Designing a nanobody against a HicB family antitoxin

The target is a HicB family antitoxin from a type II toxin-antitoxin system of Gammaproteobacteria. The sequence used here may be just one domain of the protein.

Target sequence: MFDPTEYNITIRKVIIDGESVFEATIKELPDVAEYADSYSEAYELAIDTIETAAAMFAQAGKPFPSPYKQEQDYCATPILGYT

The site spans helix, strand and loop. Its helical part runs from Leu45 to Ala60 and includes Asp48, Thr49, Thr52, Met56 and Phe57. The strands contribute Ile16, Glu34 and Tyr35, and the loops Asp31, Val32, Asp37 and Lys62. The binder is a nanobody of 118 residues, numbered sequentially along the chain rather than by an antibody scheme.

Starting design: QVQLQESGGGLVQAGGSLRLSCAGSGRHFRPLFMAWFRQAPGKEREFVSSIALILNATVYRDSVKGRFTIARDNAANAVYLQMNSLKPEDTAVYYCAAGRREYYYDYWGQGTQVTVSS

Backbone model:
């Protein structure tokens, strides 16, 4: 089942032309960058781009990239009582 | 405000070549599709070519296939149309269009004249 929220979206504040904006990038779609005035808007644009790109690939008859999985399953659990 | 600006139009003899460019400007302008349309005098505007920017997937009207090439410029919000083996029938005002949905273009340029003389 297709779920755009499973994609690896990175949002950070950057300076472009002297103005502070939020940049959203998508690991699975490295040529994509979205810019907005807030974190939530940048996230919404990234989600919209993933949905639109999936439709583009489907119409072209090409498989759409799956969300990248972590290379290693690592759980950093607080260790109580070893002190 | 989003603005599209075409350039590269002009007068050329049949068999010649021209390269049209289209660049978008404006805060947060990030289209996913860009296209070229053209309109000859007394005719309806017609589709020429489009590109889906993420995967560089291109579409051409049949009459220009093999002669015209649409491609992404190095800038994320720019495209060009390389027009080779031009014919008098290619004479038109060429418009750049852009949007975030396939076949639905929110932004249009003012047009650039291409004239192909025999």

All structures and outcomes here come from computation, and no affinity has been measured. Each variant is made from the best design so far, called the template, and its mutations are kept only if it outperforms that template.

We begin with H28F and I54H. The binder's His28, in CDR1, rests against the target's Tyr35, while Ile54, in CDR2, lies on the target's Val32, Ala53 and Met56. The pair is predicted to destabilize the complex. The model cannot place this variant reliably. A polar histidine may suit that hydrophobic patch poorly, but either mutation could be responsible.

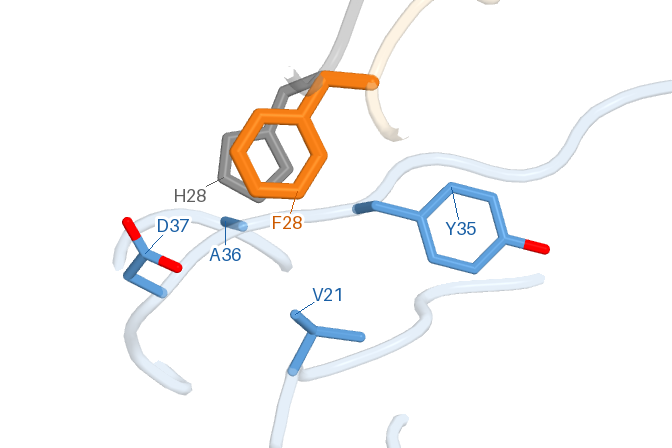
H28F near the target's Val21, Tyr35 and Asp37, with the old side chain gray, the new one orange and target residues blue. In every panel, a dashed line is a polar contact in that particular model; the text follows the consensus of the predictions, so the two can differ.

Next come A52G and R100K. The binder's Ala52 touches the target's Met56, and Arg100, in CDR3, forms salt bridges with the target's Glu34 and Asp48 and a hydrogen bond to Thr49. Predicted affinity is lower, and no dependable pose emerges. Glycine removes a methyl group, while lysine keeps the charge but lacks the broad guanidinium group that can engage several partners at once. Both losses could matter.

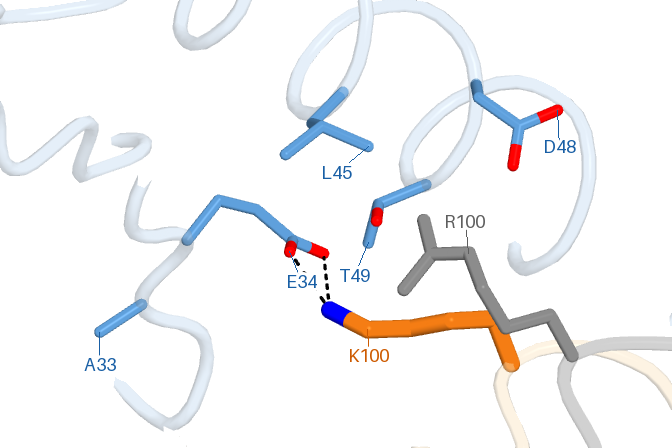
R100K with the target's Glu34, Asp48 and Thr49.

L55Y changes a CDR2 leucine that sits against the target's Met56 and Phe57. This variant is less likely to bind, by the model, and its position on the target is uncertain. Tyrosine could in principle stack with phenylalanine, but its ring may need more room than this spot offers.

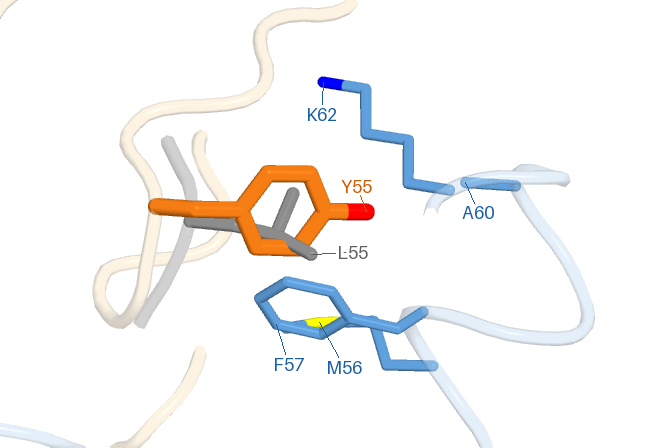
L55Y with the target's Met56, Phe57 and Lys62.

R101L replaces a CDR3 arginine that pairs with the target's Asp48 and hydrogen-bonds to Thr52. Predicted affinity decreases, and the model settles on no clear binding mode. Leucine can make neither interaction, so the likely cost is the loss of a charged, hydrogen-bonding partner for this polar stretch of helix.

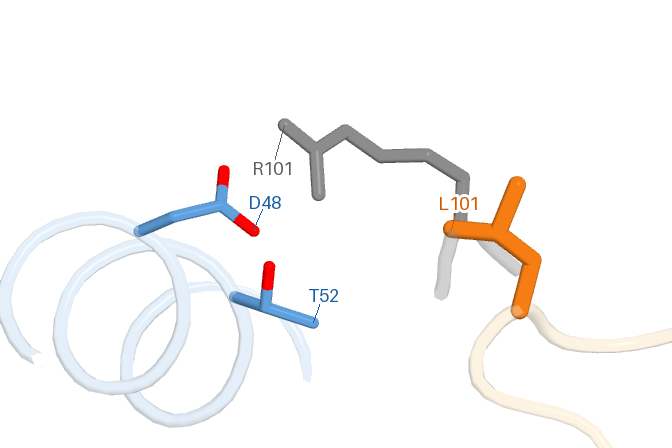
R101L with the target's Asp48 and Thr52.

H28N, F33Y and I54E arrive together. His28 contacts the target's Tyr35, Phe33 lies on Thr52 and Met56, and Ile54 covers Val32, Ala53 and Met56. The combination is predicted to destabilize the complex, leaving no trustworthy pose. Burying glutamate among nonpolar side chains is a plausible penalty, though it cannot be separated from the other mutations.

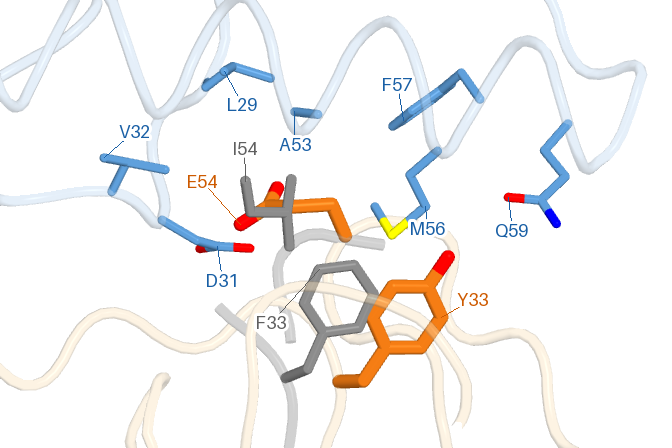
I54E and F33Y with the target's Val32, Ala53, Met56 and Phe57.

R27Y, F33W and L55W install large aromatic side chains. The binder's Arg27 forms salt bridges with the target's Glu19 and Asp37, while Phe33 and Leu55 both touch Met56. Predicted affinity is lower than the template's, and the variant cannot be positioned with confidence. Lost charge pairing, crowding around the methionine, or both could account for this.

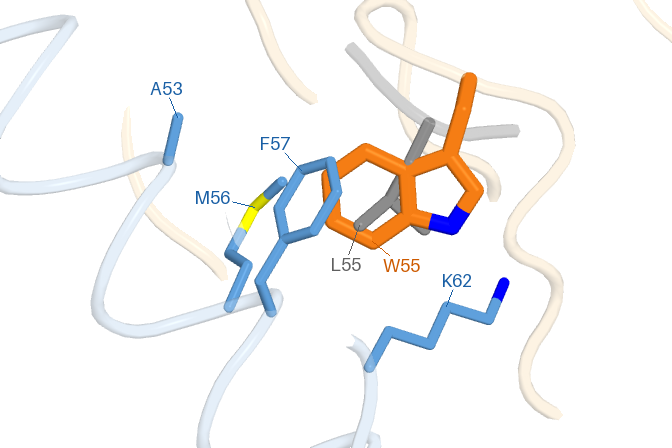
L55W with the target's Ala53, Met56 and Phe57.

R100I alters only the arginine that links the target's Glu34, Asp48 and Thr49. By the model, the variant is less likely to bind. There is no reliable structure to inspect, but isoleucine offers neither charge nor side-chain hydrogen bonds, which suggests that this acidic pocket depends on them.

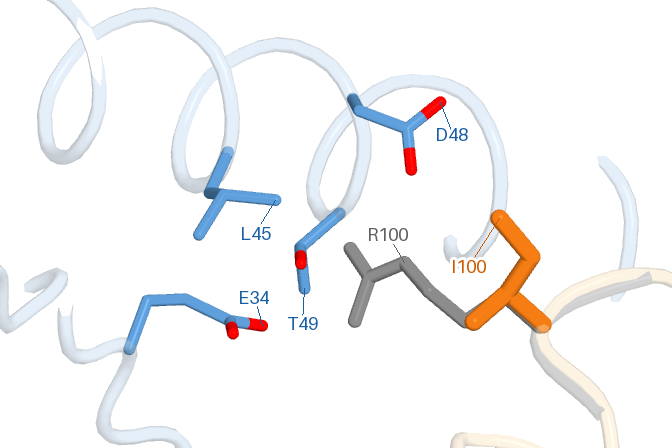
R100I with the target's Glu34, Asp48 and Thr49, the variant laid onto the earlier design's pose.

Now consider R27Q, L32Y and R100P. Both arginines pair with acidic target residues, and the binder's Leu32 sits on Thr49, Thr52 and Met56 of the target helix. Predicted affinity decreases, with no convincing pose. Removing Arg100 might be enough, given the isoleucine result, but the lost charge at 27 and added bulk at 32 may contribute.

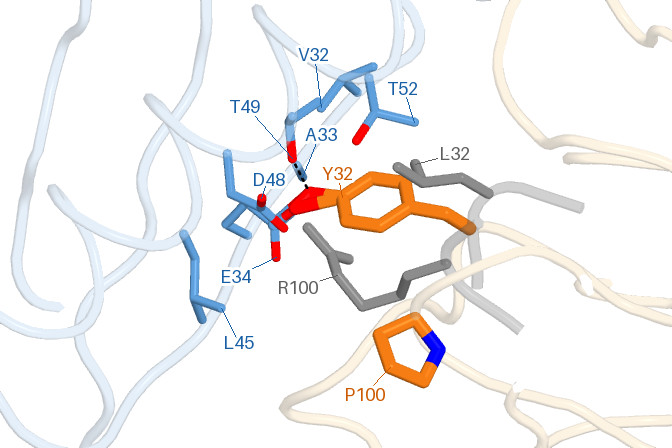
L32Y and R100P with the target's Glu34, Asp48, Thr49 and Thr52.

L53N and I54P change neighboring CDR2 residues. Leu53 has no consistent contact with the target, whereas Ile54 touches Val32, Ala53 and Met56. Predicted affinity is much higher, and this variant becomes the template. Pro54 keeps the isoleucine's partners and adds Phe57, while Asn53 grazes Asp31, Val32 and Met56. In CDR1, Arg30 gains contact with the target's Val32 but loses its hydrogen bond to the Ala33 backbone; Arg27 releases Glu19, and Phe33 leaves Thr52. Proline may stiffen the loop while still presenting a nonpolar surface, and asparagine may suit the polar edge. The credit belongs to the pair.

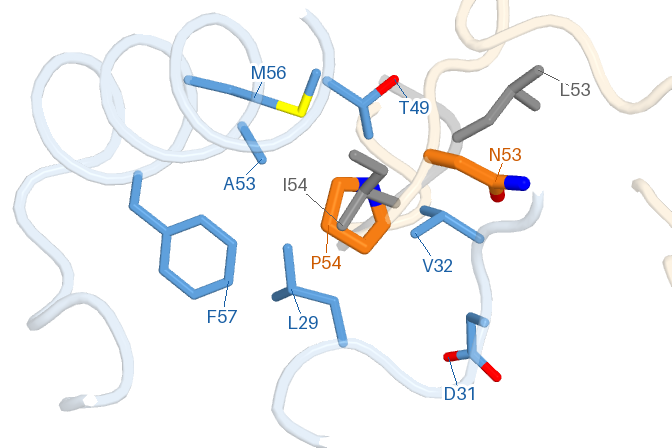
I54P and L53N with the target's Asp31, Val32, Ala53, Met56 and Phe57.

G26Y, R30N and L55T follow. The binder's Gly26 only brushes the target's Asp17, Arg30 leans on Val32, and Leu55 on Met56 and Phe57. Together they are predicted to destabilize the complex. Tyr26 reaches Ile16, Asn30 and Thr55 retain their predecessors' partners, and Leu32 gains Met56. However, Pro54 loses Val32 and Met56, so a less snugly seated CDR2 may outweigh the additions.

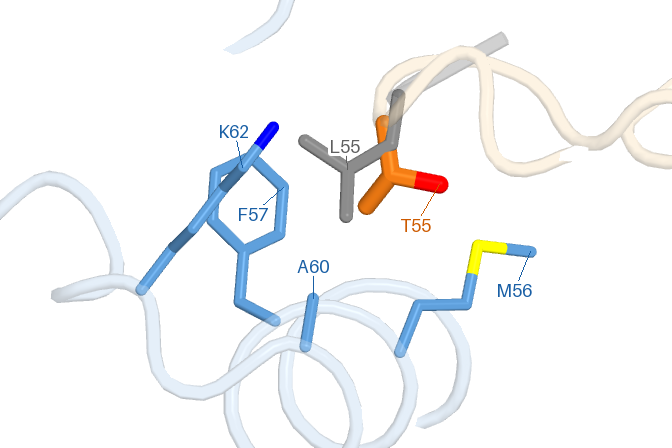
L55T with the target's Met56, Phe57 and Lys62.

Y103D mutates a CDR3 tyrosine that has no lasting contact with the target. Predicted affinity is lower. Asp103 makes no steady contact either, and the binder's Arg30 slips off Val32. Any effect is presumably indirect, and the contacts do not really explain it.

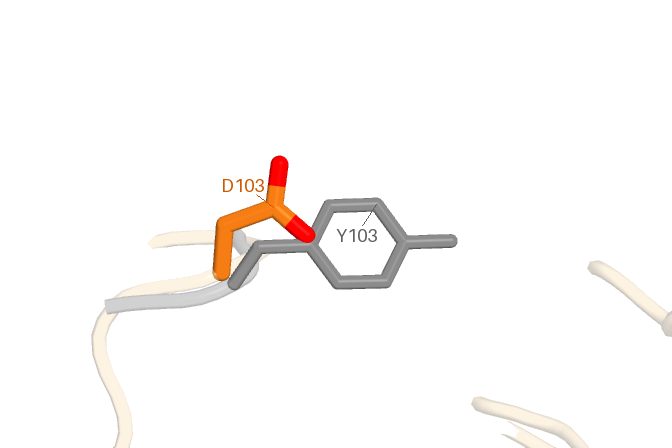
Y103D, with no target residue close enough to draw.

H28K replaces a histidine that, in the current template, lies against the target's Ile16 and Tyr35 and hydrogen-bonds to the latter. Predicted affinity increases, so Lys28 is carried forward. Lysine touches the same residues without the hydrogen bond. Its flexible chain may fit more easily, or its charge may suit the acidic surroundings, but no new contact confirms either idea.

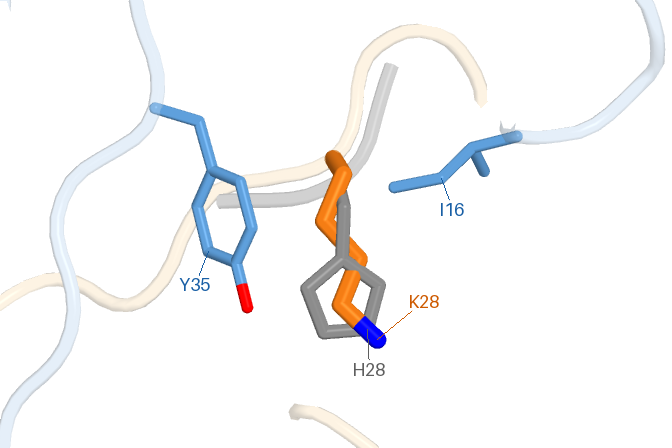
H28K with the target's Ile16 and Tyr35.

L32Q, F33Q and L55W all face the target helix, where Leu32 now touches Thr49 and Thr52, Phe33 touches Met56, and Leu55 touches Met56 and Phe57. This variant is far less likely to bind, by the model, and has no well-defined pose. The glutamines probably weaken the hydrophobic surface, while tryptophan may crowd it; their shares cannot be told apart.

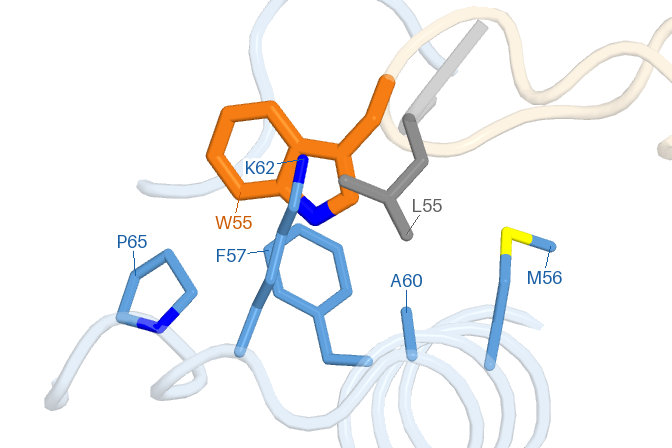
L55W with the target's Met56, Phe57 and Lys62, the variant laid onto the earlier design's pose.

R100L returns to the CDR3 arginine. Besides engaging Glu34, Asp48 and Thr49, it now lies against the target's Leu45 and hydrogen-bonds to that residue's backbone. Predicted affinity decreases sharply, and the model loses its confidence in the pose. As with isoleucine, a nonpolar side chain apparently cannot stand in for this polar network.

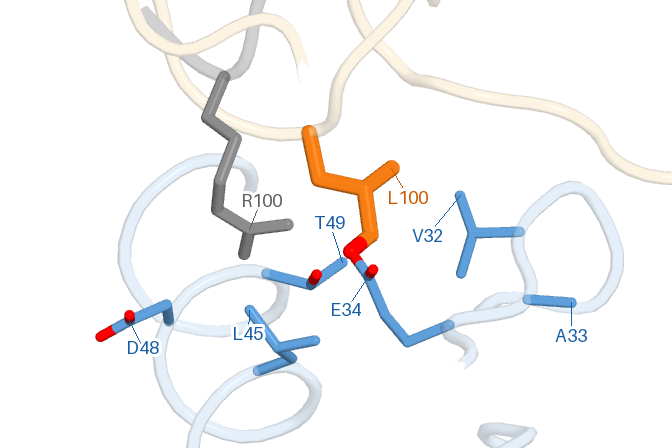
R100L with the target's Glu34, Leu45, Asp48 and Thr49.

L32S is paired with N53I. Leu32 rests on the target's Thr49 and Thr52, and Asn53 in this template sits against Asp31 and hydrogen-bonds to its backbone. The pair is predicted to destabilize the complex severely. No credible pose remains. Serine may leave a gap at the helix, and isoleucine cannot supply asparagine's side-chain hydrogen bonds.

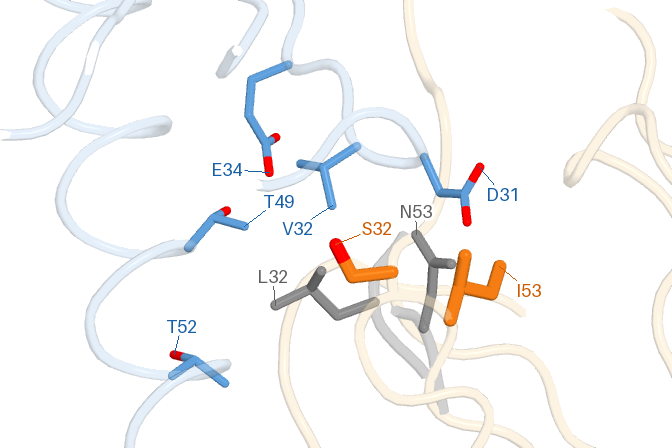
L32S and N53I with the target's Asp31, Thr49 and Thr52.

L55F and R100D alter the leucine on the target's Met56 and Phe57 and the arginine between Glu34 and Asp48. Predicted affinity is much lower, and the binder's placement is unresolved. Aspartate would face like charges, making repulsion a likely cause, although another aromatic ring at 55 may add to the problem.

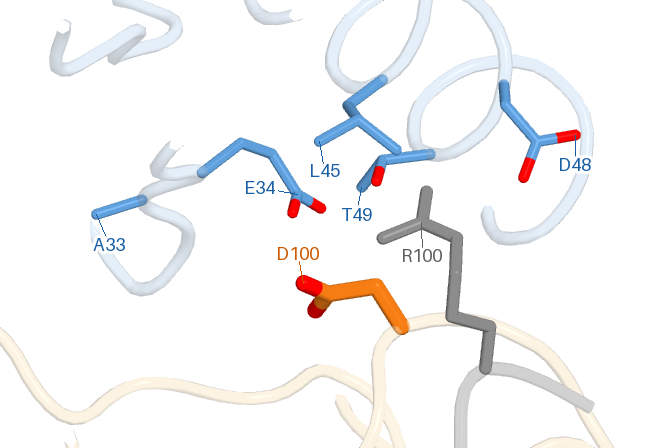
R100D with the target's Glu34, Asp48 and Thr49.

L32W changes just the leucine lying on the target's Thr49 and Thr52. By the model, binding becomes much less likely, with no firm pose. Tryptophan is also hydrophobic, so size or shape is the probable issue. Taken with the less decisive tyrosine, glutamine and serine variants, this suggests a space suited to a medium aliphatic side chain.

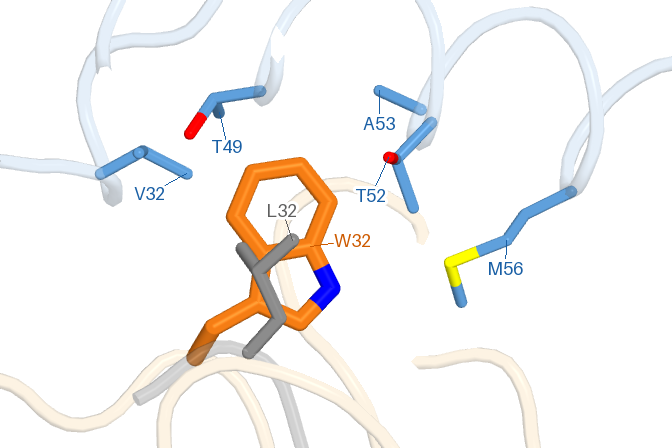
L32W with the target's Thr49, Thr52 and Met56.

L55A shortens the side chain that contacts the target's Met56 and Phe57. The mutation is predicted to stabilize the complex and joins the template. Alanine still touches both residues, its backbone forms a hydrogen bond with the target's Lys62, and Leu32 regains Met56. A small side chain may let the loop settle closer, which would fit the poor showing of aromatics here. Threonine is fairly small too, but it is branched and polar and came with other mutations.

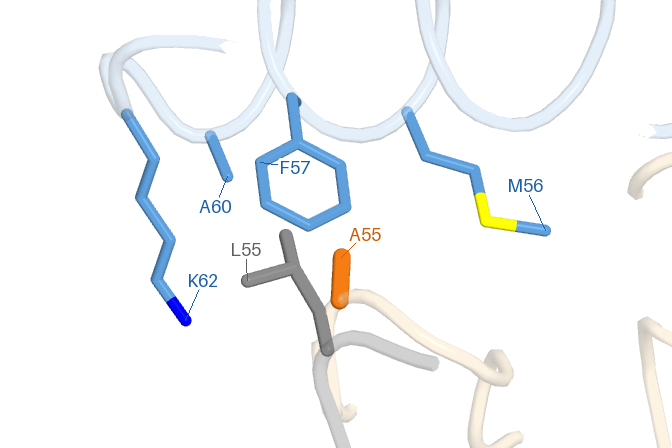
L55A with the target's Met56, Phe57 and Lys62.

K28M, A57S and Y103D are made together. Lys28 touches the target's Ile16 and Tyr35, while the binder's Ala57 and Tyr103 have no steady target contacts. Predicted affinity is higher, and all three are kept. Met28 and Asp103 make no consistent contact, and Ser57 skims Met56 and Ala60. CDR1 rearranges: Arg27 now lies on Tyr35 and Phe29 on Ala33 and Tyr35, while Arg30 gives up Val32 and a hydrogen bond to the Asp31 backbone. That repacking may explain the gain, but no single mutation can claim it. Y103D was unfavorable alone, so it may either depend on context or be a cost the others offset.

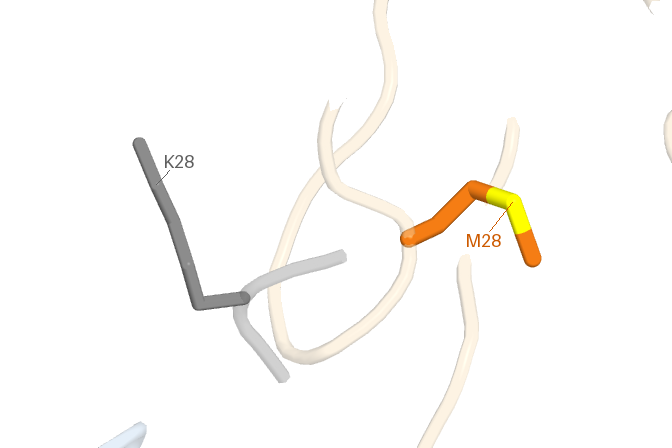
K28M with the old binder laid onto the new pose and no target residue close enough to draw.

This variant is the best design overall. It differs from the start by H28M, L53N, I54P, L55A, A57S and Y103D, its interface is confidently modelled, and its predicted affinity is much higher than the starting design's.

Final design: QVQLQESGGGLVQAGGSLRLSCAGSGRMFRPLFMAWFRQAPGKEREFVSSIANPANSTVYRDSVKGRFTIARDNAANAVYLQMNSLKPEDTAVYYCAAGRREDYYDYWGQGTQVTVSS

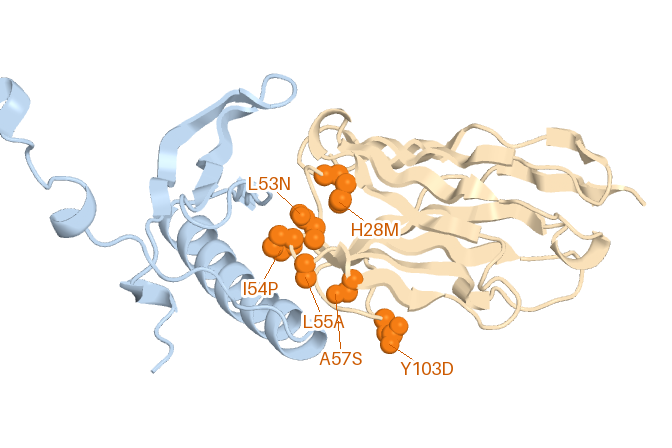
The whole final complex, with the target pale blue, the binder pale orange and side chains that differ from the start as orange spheres.

The predictions favor a binder that covers the target's hydrophobic patch while satisfying the acidic residues beside it. On the acidic side, they favor arginine at binder position 100, engaging Glu34, Asp48, Thr49 and Leu45, and at 101, engaging Asp48 and Thr52. Around the target's Met56 and Phe57, they favor nonpolar side chains that fit closely: Leu32, Phe33, Ala52, Pro54 and Ala55. The evidence is most direct for 32 and 55, which were mutated alone.

At the edges, the best model has the binder's Asn53 and framework Asn74 hydrogen-bonding to the target's Asp31, Arg30 to the Pro30 backbone, and the Ala55 backbone to Lys62. Arg27 pairs with Asp37 and joins Phe29 against Tyr35, while position 28 appears able to vary. The predictions argue against nonpolar replacements for either CDR3 arginine and against bulky aromatics at 32 or 55. More tentatively, since these came only in combinations, they disfavor polar or charged side chains at 32, 33 and 54, and an acidic one at 100.